Target, a bacterial DUF3601 domain-containing protein: MENLSQYEFESTQQNANNKKFRFREYLYSGDYVEVIKEFKDYYGFTHQVGEKFYFACVYFLPYEDGYTLFISKDKINISNIFLQDRAETQKEICCNLKEYFKVIEQGRFKRD

Starting design, a 92-residue minibinder: SKERFLEIFKFINELREKGYSAKEIVKKVMEKFGIDDKRYAVNLVHVVLMVGDKNFQPFPVKFRAQHLGPDFLLALAEGNKKLAKFLEKLLQ

A model of the two together, with the target as the first chain:
């Protein structure tokens, strides 16, 4: 049985311009990413320096100005990072992704 | 059970209509329904909020569905025809 999560996890080339498969022109679907500055997300889940994951996609929920980053350590099991795009909470992270995340290996998603 | 999930959905939507934050909704759901697993409660609440979003896309529901089980998915689909069709593919 094929792993449907892997197909939906990695973006295809025809989805290159879909904003769900890229976050702030920095994280792109399929990228292998390392946390380089510790933070707590909206729900208080800690992401420590050295944590690594594949970035799958992002969903914006207007109810809370909330970005949900769908991530996976193994491309099978999905986890989340919740970032509220507000000054009092996580806008600092949303606006300074390069300080918090390093793309250590680009996926198959082409930039332009 | 499906009936328990429908009760939870109704409660979440009531809190949403009252303007509670997602964080507050998660806390209240955990308290009212005796849920100890915060990550489970977050997933549960967020699926309900996403389905209620008028710009809803079913793609992210599959990623959350891994942890919620078939009774939850059947209850959720009962009121949403687009989601019901999407879930037929997933649950088969």

The site on the target was rich in aromatic side chains. Its strands presented Phe45, Cys57, Tyr59, Leu61, Phe70 and Phe82, bordered by loops carrying Tyr42, Tyr43, Tyr63, Glu64 and Ile78. The binder met this surface mainly through helices 3 and 4. Every structure and outcome here was computed, and none was measured.

## Trial 1

Binder His46 to Glu, together with Leu74 to Phe, was predicted to bind better and became the incumbent. Glu46, in helix 3, kept the histidine's hydrogen bond to target Tyr43 and its packing against Tyr43 and Phe82. Position 74, in helix 5, had no lasting target contact before or after. The binder settled differently, with its Leu49 moving from target Leu61 to Tyr63. The contacts did not explain the gain, and neither mutation could be credited alone.

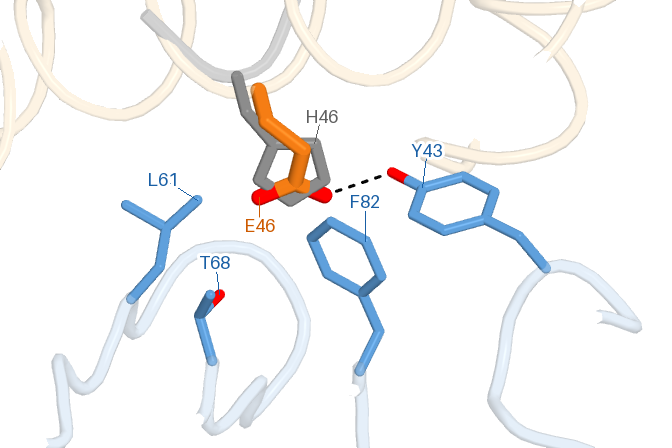
Binder His46 to Glu beside target Tyr43, Leu61, Thr68 and Phe82, with the old side chain gray, the new one orange and target residues blue. Each close-up shows one of several predicted models, with close polar atoms joined by dashes; the text counts only contacts that most of the models share.

## Trial 2

Binder Arg16 to His scored below the incumbent. Both side chains reached from helix 1 to target Tyr63, but the binder moved, its Leu49 leaving Tyr63 and its Gln57 losing a backbone hydrogen bond to target Tyr59. The shorter histidine may have reached the tyrosine only at the expense of the fit elsewhere.

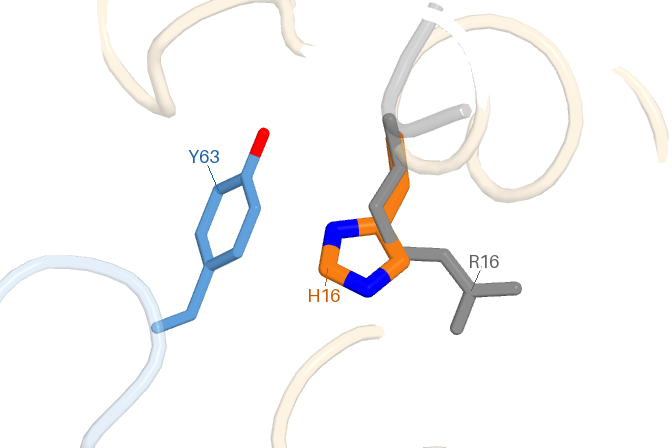
Binder Arg16 to His, with target Tyr63.

## Trial 3

Binder Val42 to Ala was predicted to stabilize the complex and was carried forward. In helix 3, valine had touched target Tyr43, Phe45 and Phe82, and alanine kept Tyr43 and Phe82. Binder Arg39 gained a hydrogen bond to the backbone of target Asn80, and binder Leu49 regained target Leu61. The smaller side chain, which also suits a helix better, probably let helix 3 seat more comfortably against the rings.

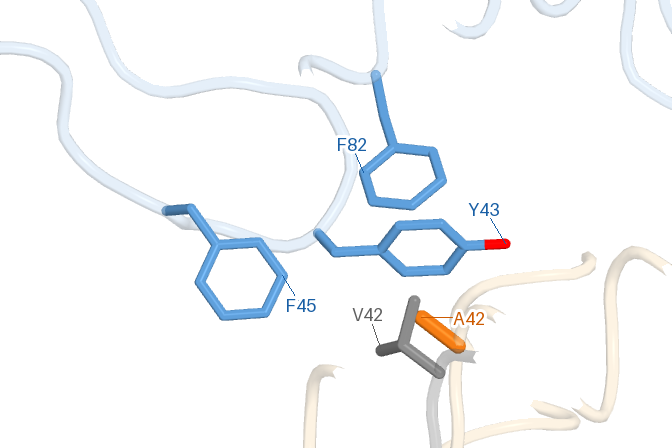
Binder Val42 to Ala among target Tyr43, Phe45 and Phe82.

## Trial 4

Binder Phe59 to Tyr scored level with the incumbent and was not kept. The helix 4 ring still lay against target Lys20, Cys57 and Tyr59, and the mutation added a hydrogen bond to the backbone of target Val58. That bond may only have repaid the cost of taking a hydroxyl out of water.

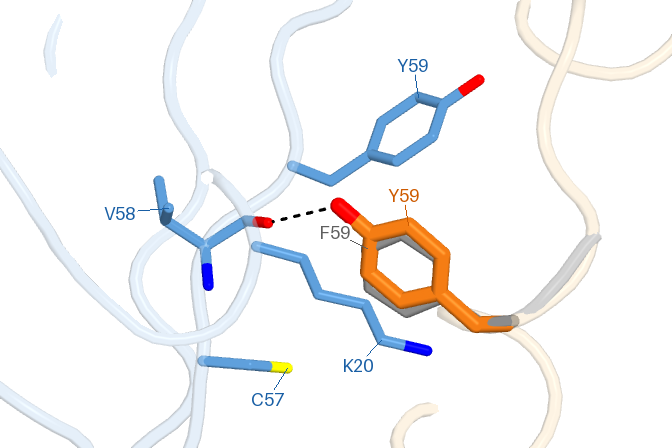
Binder Phe59 to Tyr, with target Lys20, Cys57, Val58 and Tyr59.

## Trial 5

Binder Leu49 to Phe was computed to be unfavorable. Leucine, in helix 3, had rested against target Leu61 and Tyr63, whereas phenylalanine met Glu64 instead. The ring was probably too bulky for the leucine's place, and an acidic side chain was a poor substitute for hydrophobic neighbors.

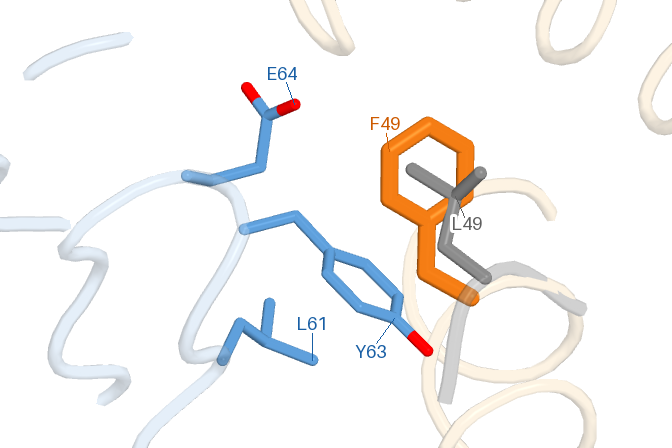
Binder Leu49 to Phe near target Leu61, Tyr63 and Glu64.

## Trial 6

Binder Glu46 to Ala with Lys62 to Ile came out far behind in the prediction. Alanine kept target Phe82 but lost the hydrogen bond and packing with Tyr43. In helix 4, Lys62 had lain along target Tyr7 and formed a salt bridge with Glu2, and isoleucine held neither. The binder also moved and lost its hydrogen bonds to target Asn80. Removing the binder's acid from beside target Glu64 evidently did not offset these losses, whose separate costs were unknown.

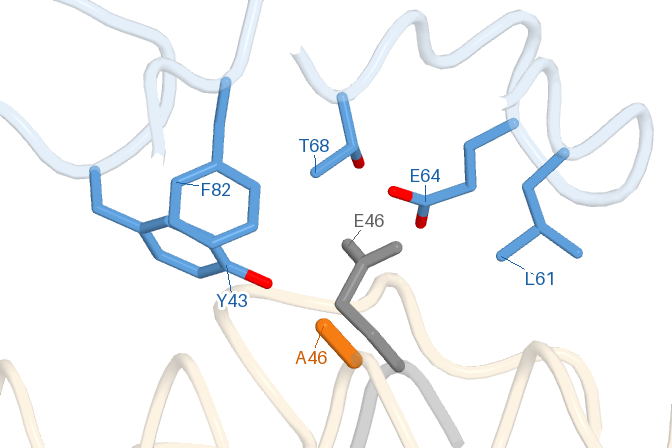
Binder Glu46 to Ala, with target Tyr43, Leu61, Glu64, Thr68 and Phe82.

## Trial 7

Binder Tyr20 to Ile with Arg39 to Met left predicted binding about unchanged, and the incumbent stayed. Loop position 20 bonded to target Tyr63 through its backbone, which isoleucine did equally. In helix 3, methionine gave up the arginine's hydrogen bonds to target Ser79 and Asn80, but kept Phe45 and added packing against Asn80 and Phe82. Nonpolar contact may have replaced polar contact at roughly equal value.

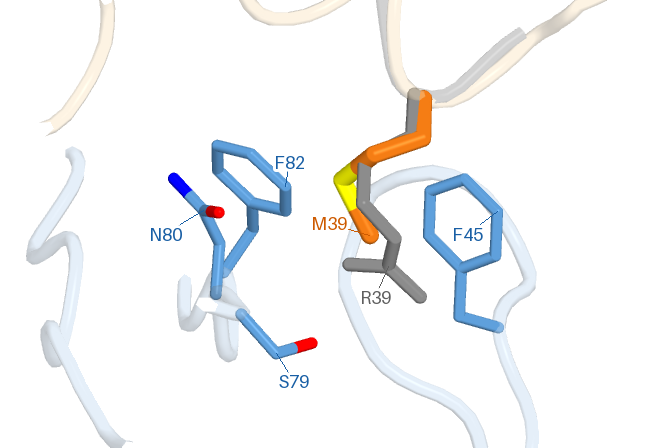
Binder Arg39 to Met beside target Phe45, Ser79, Asn80 and Phe82.

## Trial 8

Binder Met50 to Ile with Phe63 to Val was predicted to bind worse. Position 50, in helix 3, stayed against target Tyr59. Phe63, in helix 4, had spanned target Leu4, Cys57, Phe70 and Ile78, while valine reached only Phe70 and Ile78. An underfilled hydrophobic pocket was the likelier cause, although the mutations were not separated.

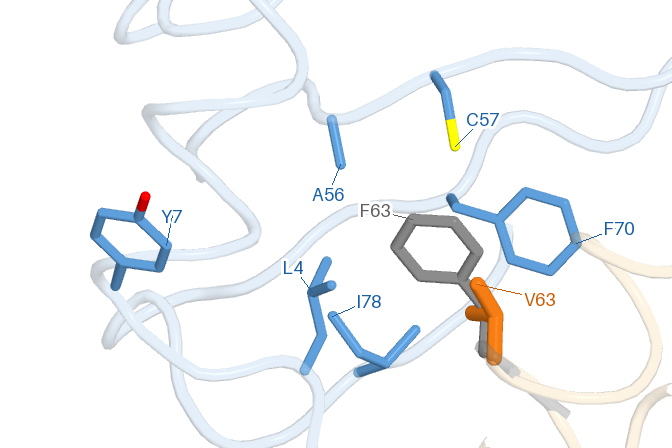
Binder Phe63 to Val, with target Leu4, Tyr7, Ala56, Cys57, Phe70 and Ile78.

## Trial 9

Binder His67 to Trp was predicted to destabilize the complex. Histidine, in helix 4, had hydrogen-bonded to the backbone of target Ile78. Tryptophan leaned on Ile78 and Ser79 without that bond, suggesting that this loop rewarded a well-placed polar group more than extra surface.

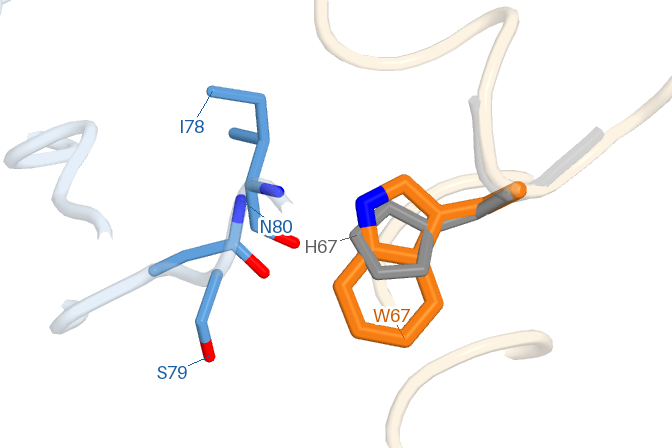
Binder His67 to Trp next to target Ile78, Ser79 and Asn80.

## Trial 10

Binder Phe59 to Arg scored far below the incumbent. The ring's contacts with target Lys20, Cys57 and Tyr59 disappeared, and arginine only grazed Tyr7 as the binder repositioned. A flexible, positive side chain was probably ill suited to a largely nonpolar patch beside a lysine, where tyrosine had been tolerated.

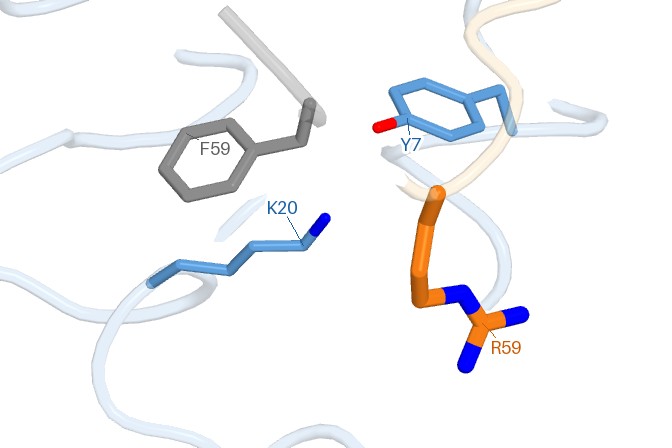
Binder Phe59 to Arg, with the old binder overlaid on the new pose and target Tyr7 and Lys20 drawn.

## Trial 11

For binder Leu49 to Tyr, the computed effect was strongly unfavorable. Like phenylalanine, tyrosine left target Leu61 and Tyr63 for Glu64. This time binder Arg16 and Tyr20 also lost their hold on target Tyr63. Both aromatic variants pointed to a space that suited leucine better than a ring.

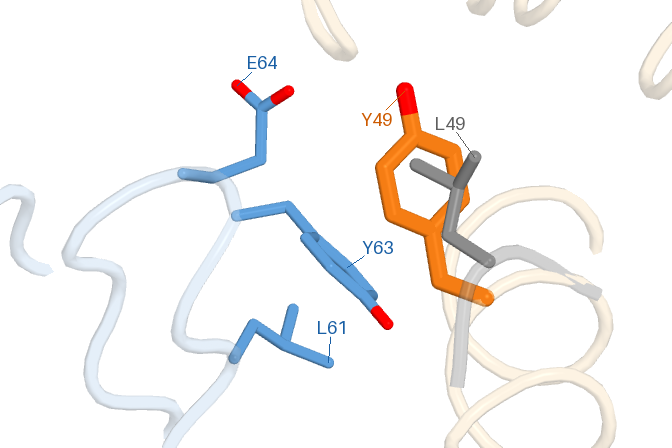
Binder Leu49 to Tyr near target Leu61, Tyr63 and Glu64.

## Trial 12

Binder Arg39 to His with Phe63 to Ile was predicted to bind much worse. Histidine kept target Phe45 but lost the bonds to Ser79 and Asn80, without the added packing that methionine had supplied. Isoleucine retained target Phe70 and Ile78 and picked up Tyr7, but lost Leu4 and Cys57. Binder Gln66 also lost its hydrogen bonds to the backbone of target Ile76 and Ile78. Either mutation could have contributed.

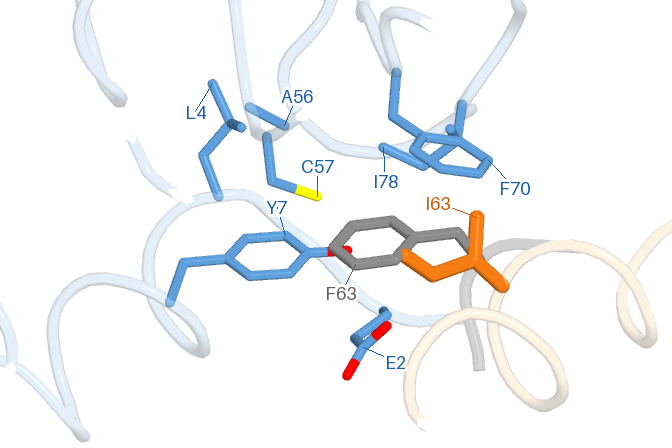
Binder Phe63 to Ile, with target Glu2, Leu4, Tyr7, Ala56, Cys57, Phe70 and Ile78.

## Trial 13

Binder Glu46 to Leu fell far behind in the prediction. Leucine turned from target Tyr43 and Phe82 toward Thr68 and Phe70, and in the altered pose binder Pro60 lost target Tyr59 and Phe70. Histidine and glutamate had both hydrogen-bonded to target Tyr43, whereas alanine and leucine could not. That bond probably helped to orient the binder, despite the hydrophobic surroundings.

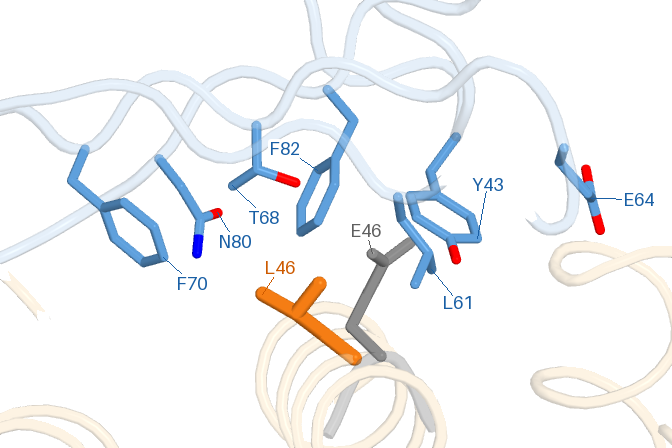
Binder Glu46 to Leu among target Tyr43, Leu61, Glu64, Thr68, Phe70, Asn80 and Phe82.

## Trial 14

Binder Phe59 to Met was computed to be unfavorable. Methionine only brushed target Glu8 and Lys20, leaving Cys57 and Tyr59, and binder Gln57 lost its backbone bond to target Tyr59. Alongside the tyrosine and arginine results, this suggested that the position needed a flat ring as well as nonpolar character.

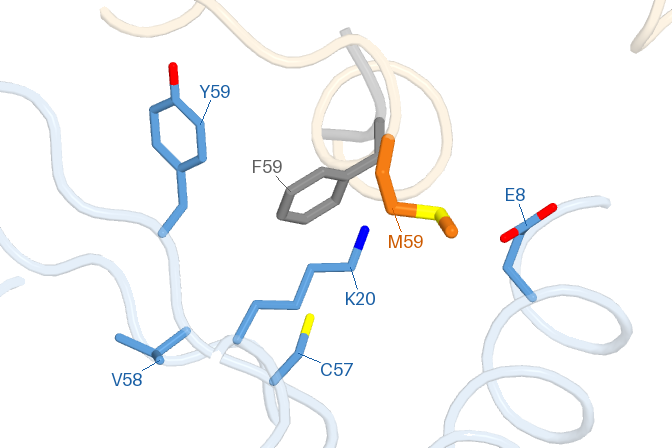
Binder Phe59 to Met, with target Glu8, Lys20, Cys57, Val58 and Tyr59.

## Trial 15

Binder Arg16 to Gln with Gln57 to Arg was predicted to destabilize the complex greatly. Gln16 made no persistent contact with target Tyr63. Arg57, in the loop before helix 4, lost the backbone bond to target Tyr59 and scarcely reached it. The binder moved, and its Tyr20 and Leu49 also let go of target Tyr63. The result agreed with a preference for Arg16, though it did not isolate one.

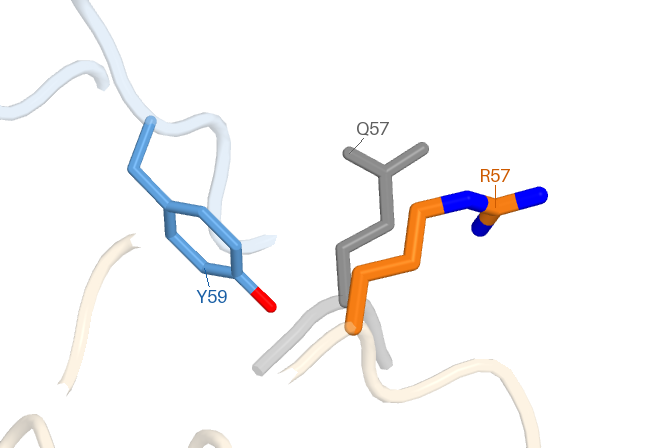
Binder Gln57 to Arg, with target Tyr59.

## Trial 16

Binder Phe63 to Leu with Gln66 to Ser scored well below the incumbent. Leucine kept only target Phe70 from the pocket. Gln66, in helix 4, had touched target Met1, Asn77 and Ile78 and hydrogen-bonded to the backbone of Ile76 and Ile78, all of which serine lost. Shortening these neighboring anchors together probably loosened helix 4, and the binder shifted.

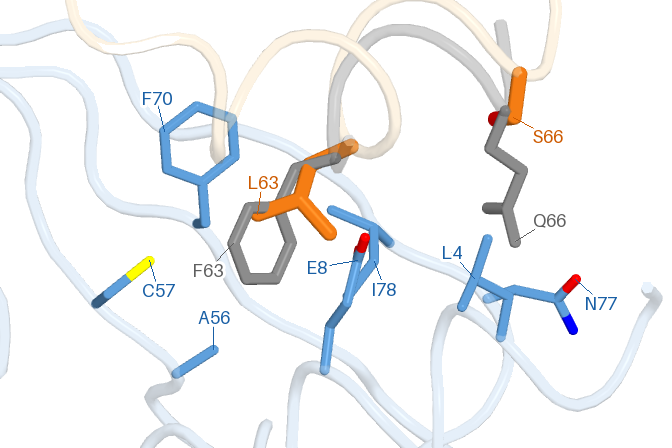
Binder Phe63 to Leu and Gln66 to Ser, with target Leu4, Glu8, Ala56, Cys57, Phe70, Asn77 and Ile78.

## Trial 17

Binder Gln66 to Met came out behind in the prediction. Methionine kept target Met1 but lost the bonds and packing with the loop from Ile76 to Ile78. Since it had comparable length but no amide, glutamine's ability to pair with the target backbone was probably what mattered.

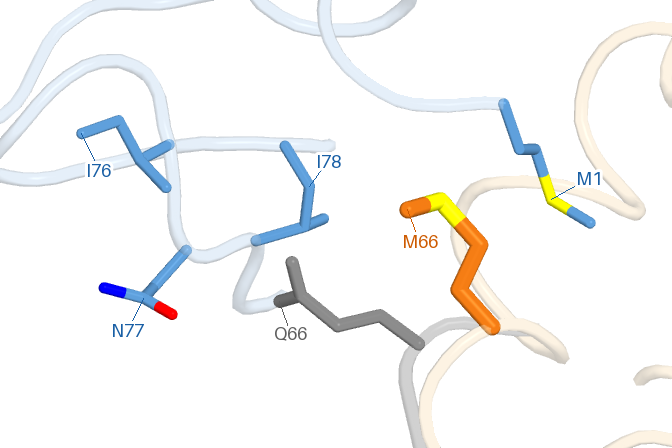
Binder Gln66 to Met beside target Met1, Ile76, Asn77 and Ile78.

## Trial 18

Binder Arg39 to Ala with Pro60 to Tyr was predicted to bind worse. Alanine kept target Phe45 but lost the bonds to Ser79 and Asn80. Tyr60, in helix 4, retained the proline's contacts with target Tyr59 and Phe70, added Lys20 and Cys57, and hydrogen-bonded to the backbone of Val58. However, binder Phe59 lost target Cys57 and Tyr59, so the new ring may simply have displaced its neighbor. The cost could not be assigned to either mutation.

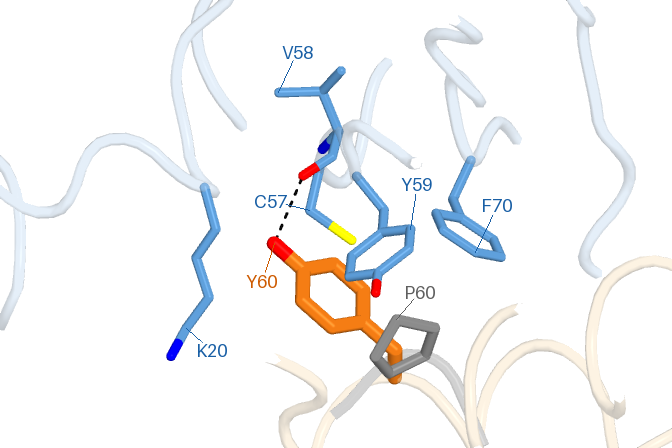
Binder Pro60 to Tyr, with target Lys20, Cys57, Val58, Tyr59 and Phe70.

## The final design

The best design overall came from trial 3 and carried Val42 to Ala, His46 to Glu and Leu74 to Phe. It was predicted to bind far better than the start, with a confidently modelled interface.

Final sequence: SKERFLEIFKFINELREKGYSAKEIVKKVMEKFGIDDKRYAANLVEVVLMVGDKNFQPFPVKFRAQHLGPDFLFALAEGNKKLAKFLEKLLQ

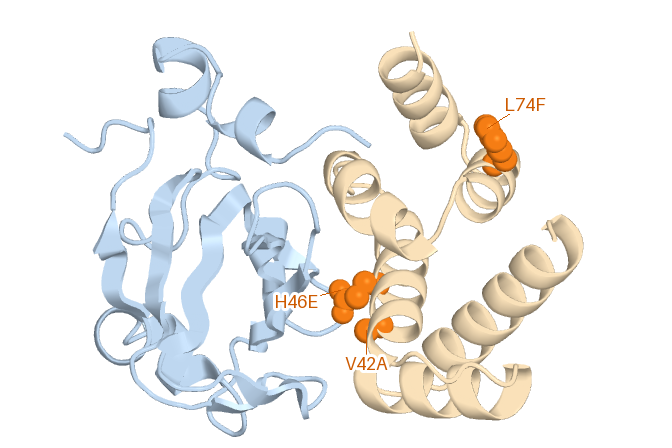
The final complex, with the target pale blue, the binder pale orange and the side chains that differ from the start as orange spheres.

## What the target favored

On binder helix 3, the predictions favored a small residue at 42 against target Tyr43 and Phe82, and a side chain at 46 able to hydrogen-bond to Tyr43. Leucine at 49 suited target Leu61 and Tyr63. At binder position 39, long side chains appeared acceptable, whether polar arginine or nonpolar methionine, though replacements were tested only alongside other mutations. On helix 1, binder Arg16 was preferred against target Tyr63.

On binder helix 4, they favored phenylalanine or tyrosine at 59, against target Lys20, Cys57 and Tyr59. Phenylalanine at 63 appeared best for the pocket of target Leu4, Cys57, Phe70 and Ile78, again on evidence from paired mutations. Binder Gln66 and His67 supplied the polar groups for the target backbone around Ile78.

The predictions disfavored rings at binder position 49, non-aromatic residues at 59, smaller aliphatic residues at 63, and hydrophobic replacements that removed the hydrogen bonds at 46, 66 or 67. Added bulk brought no predicted gain when it displaced an existing contact.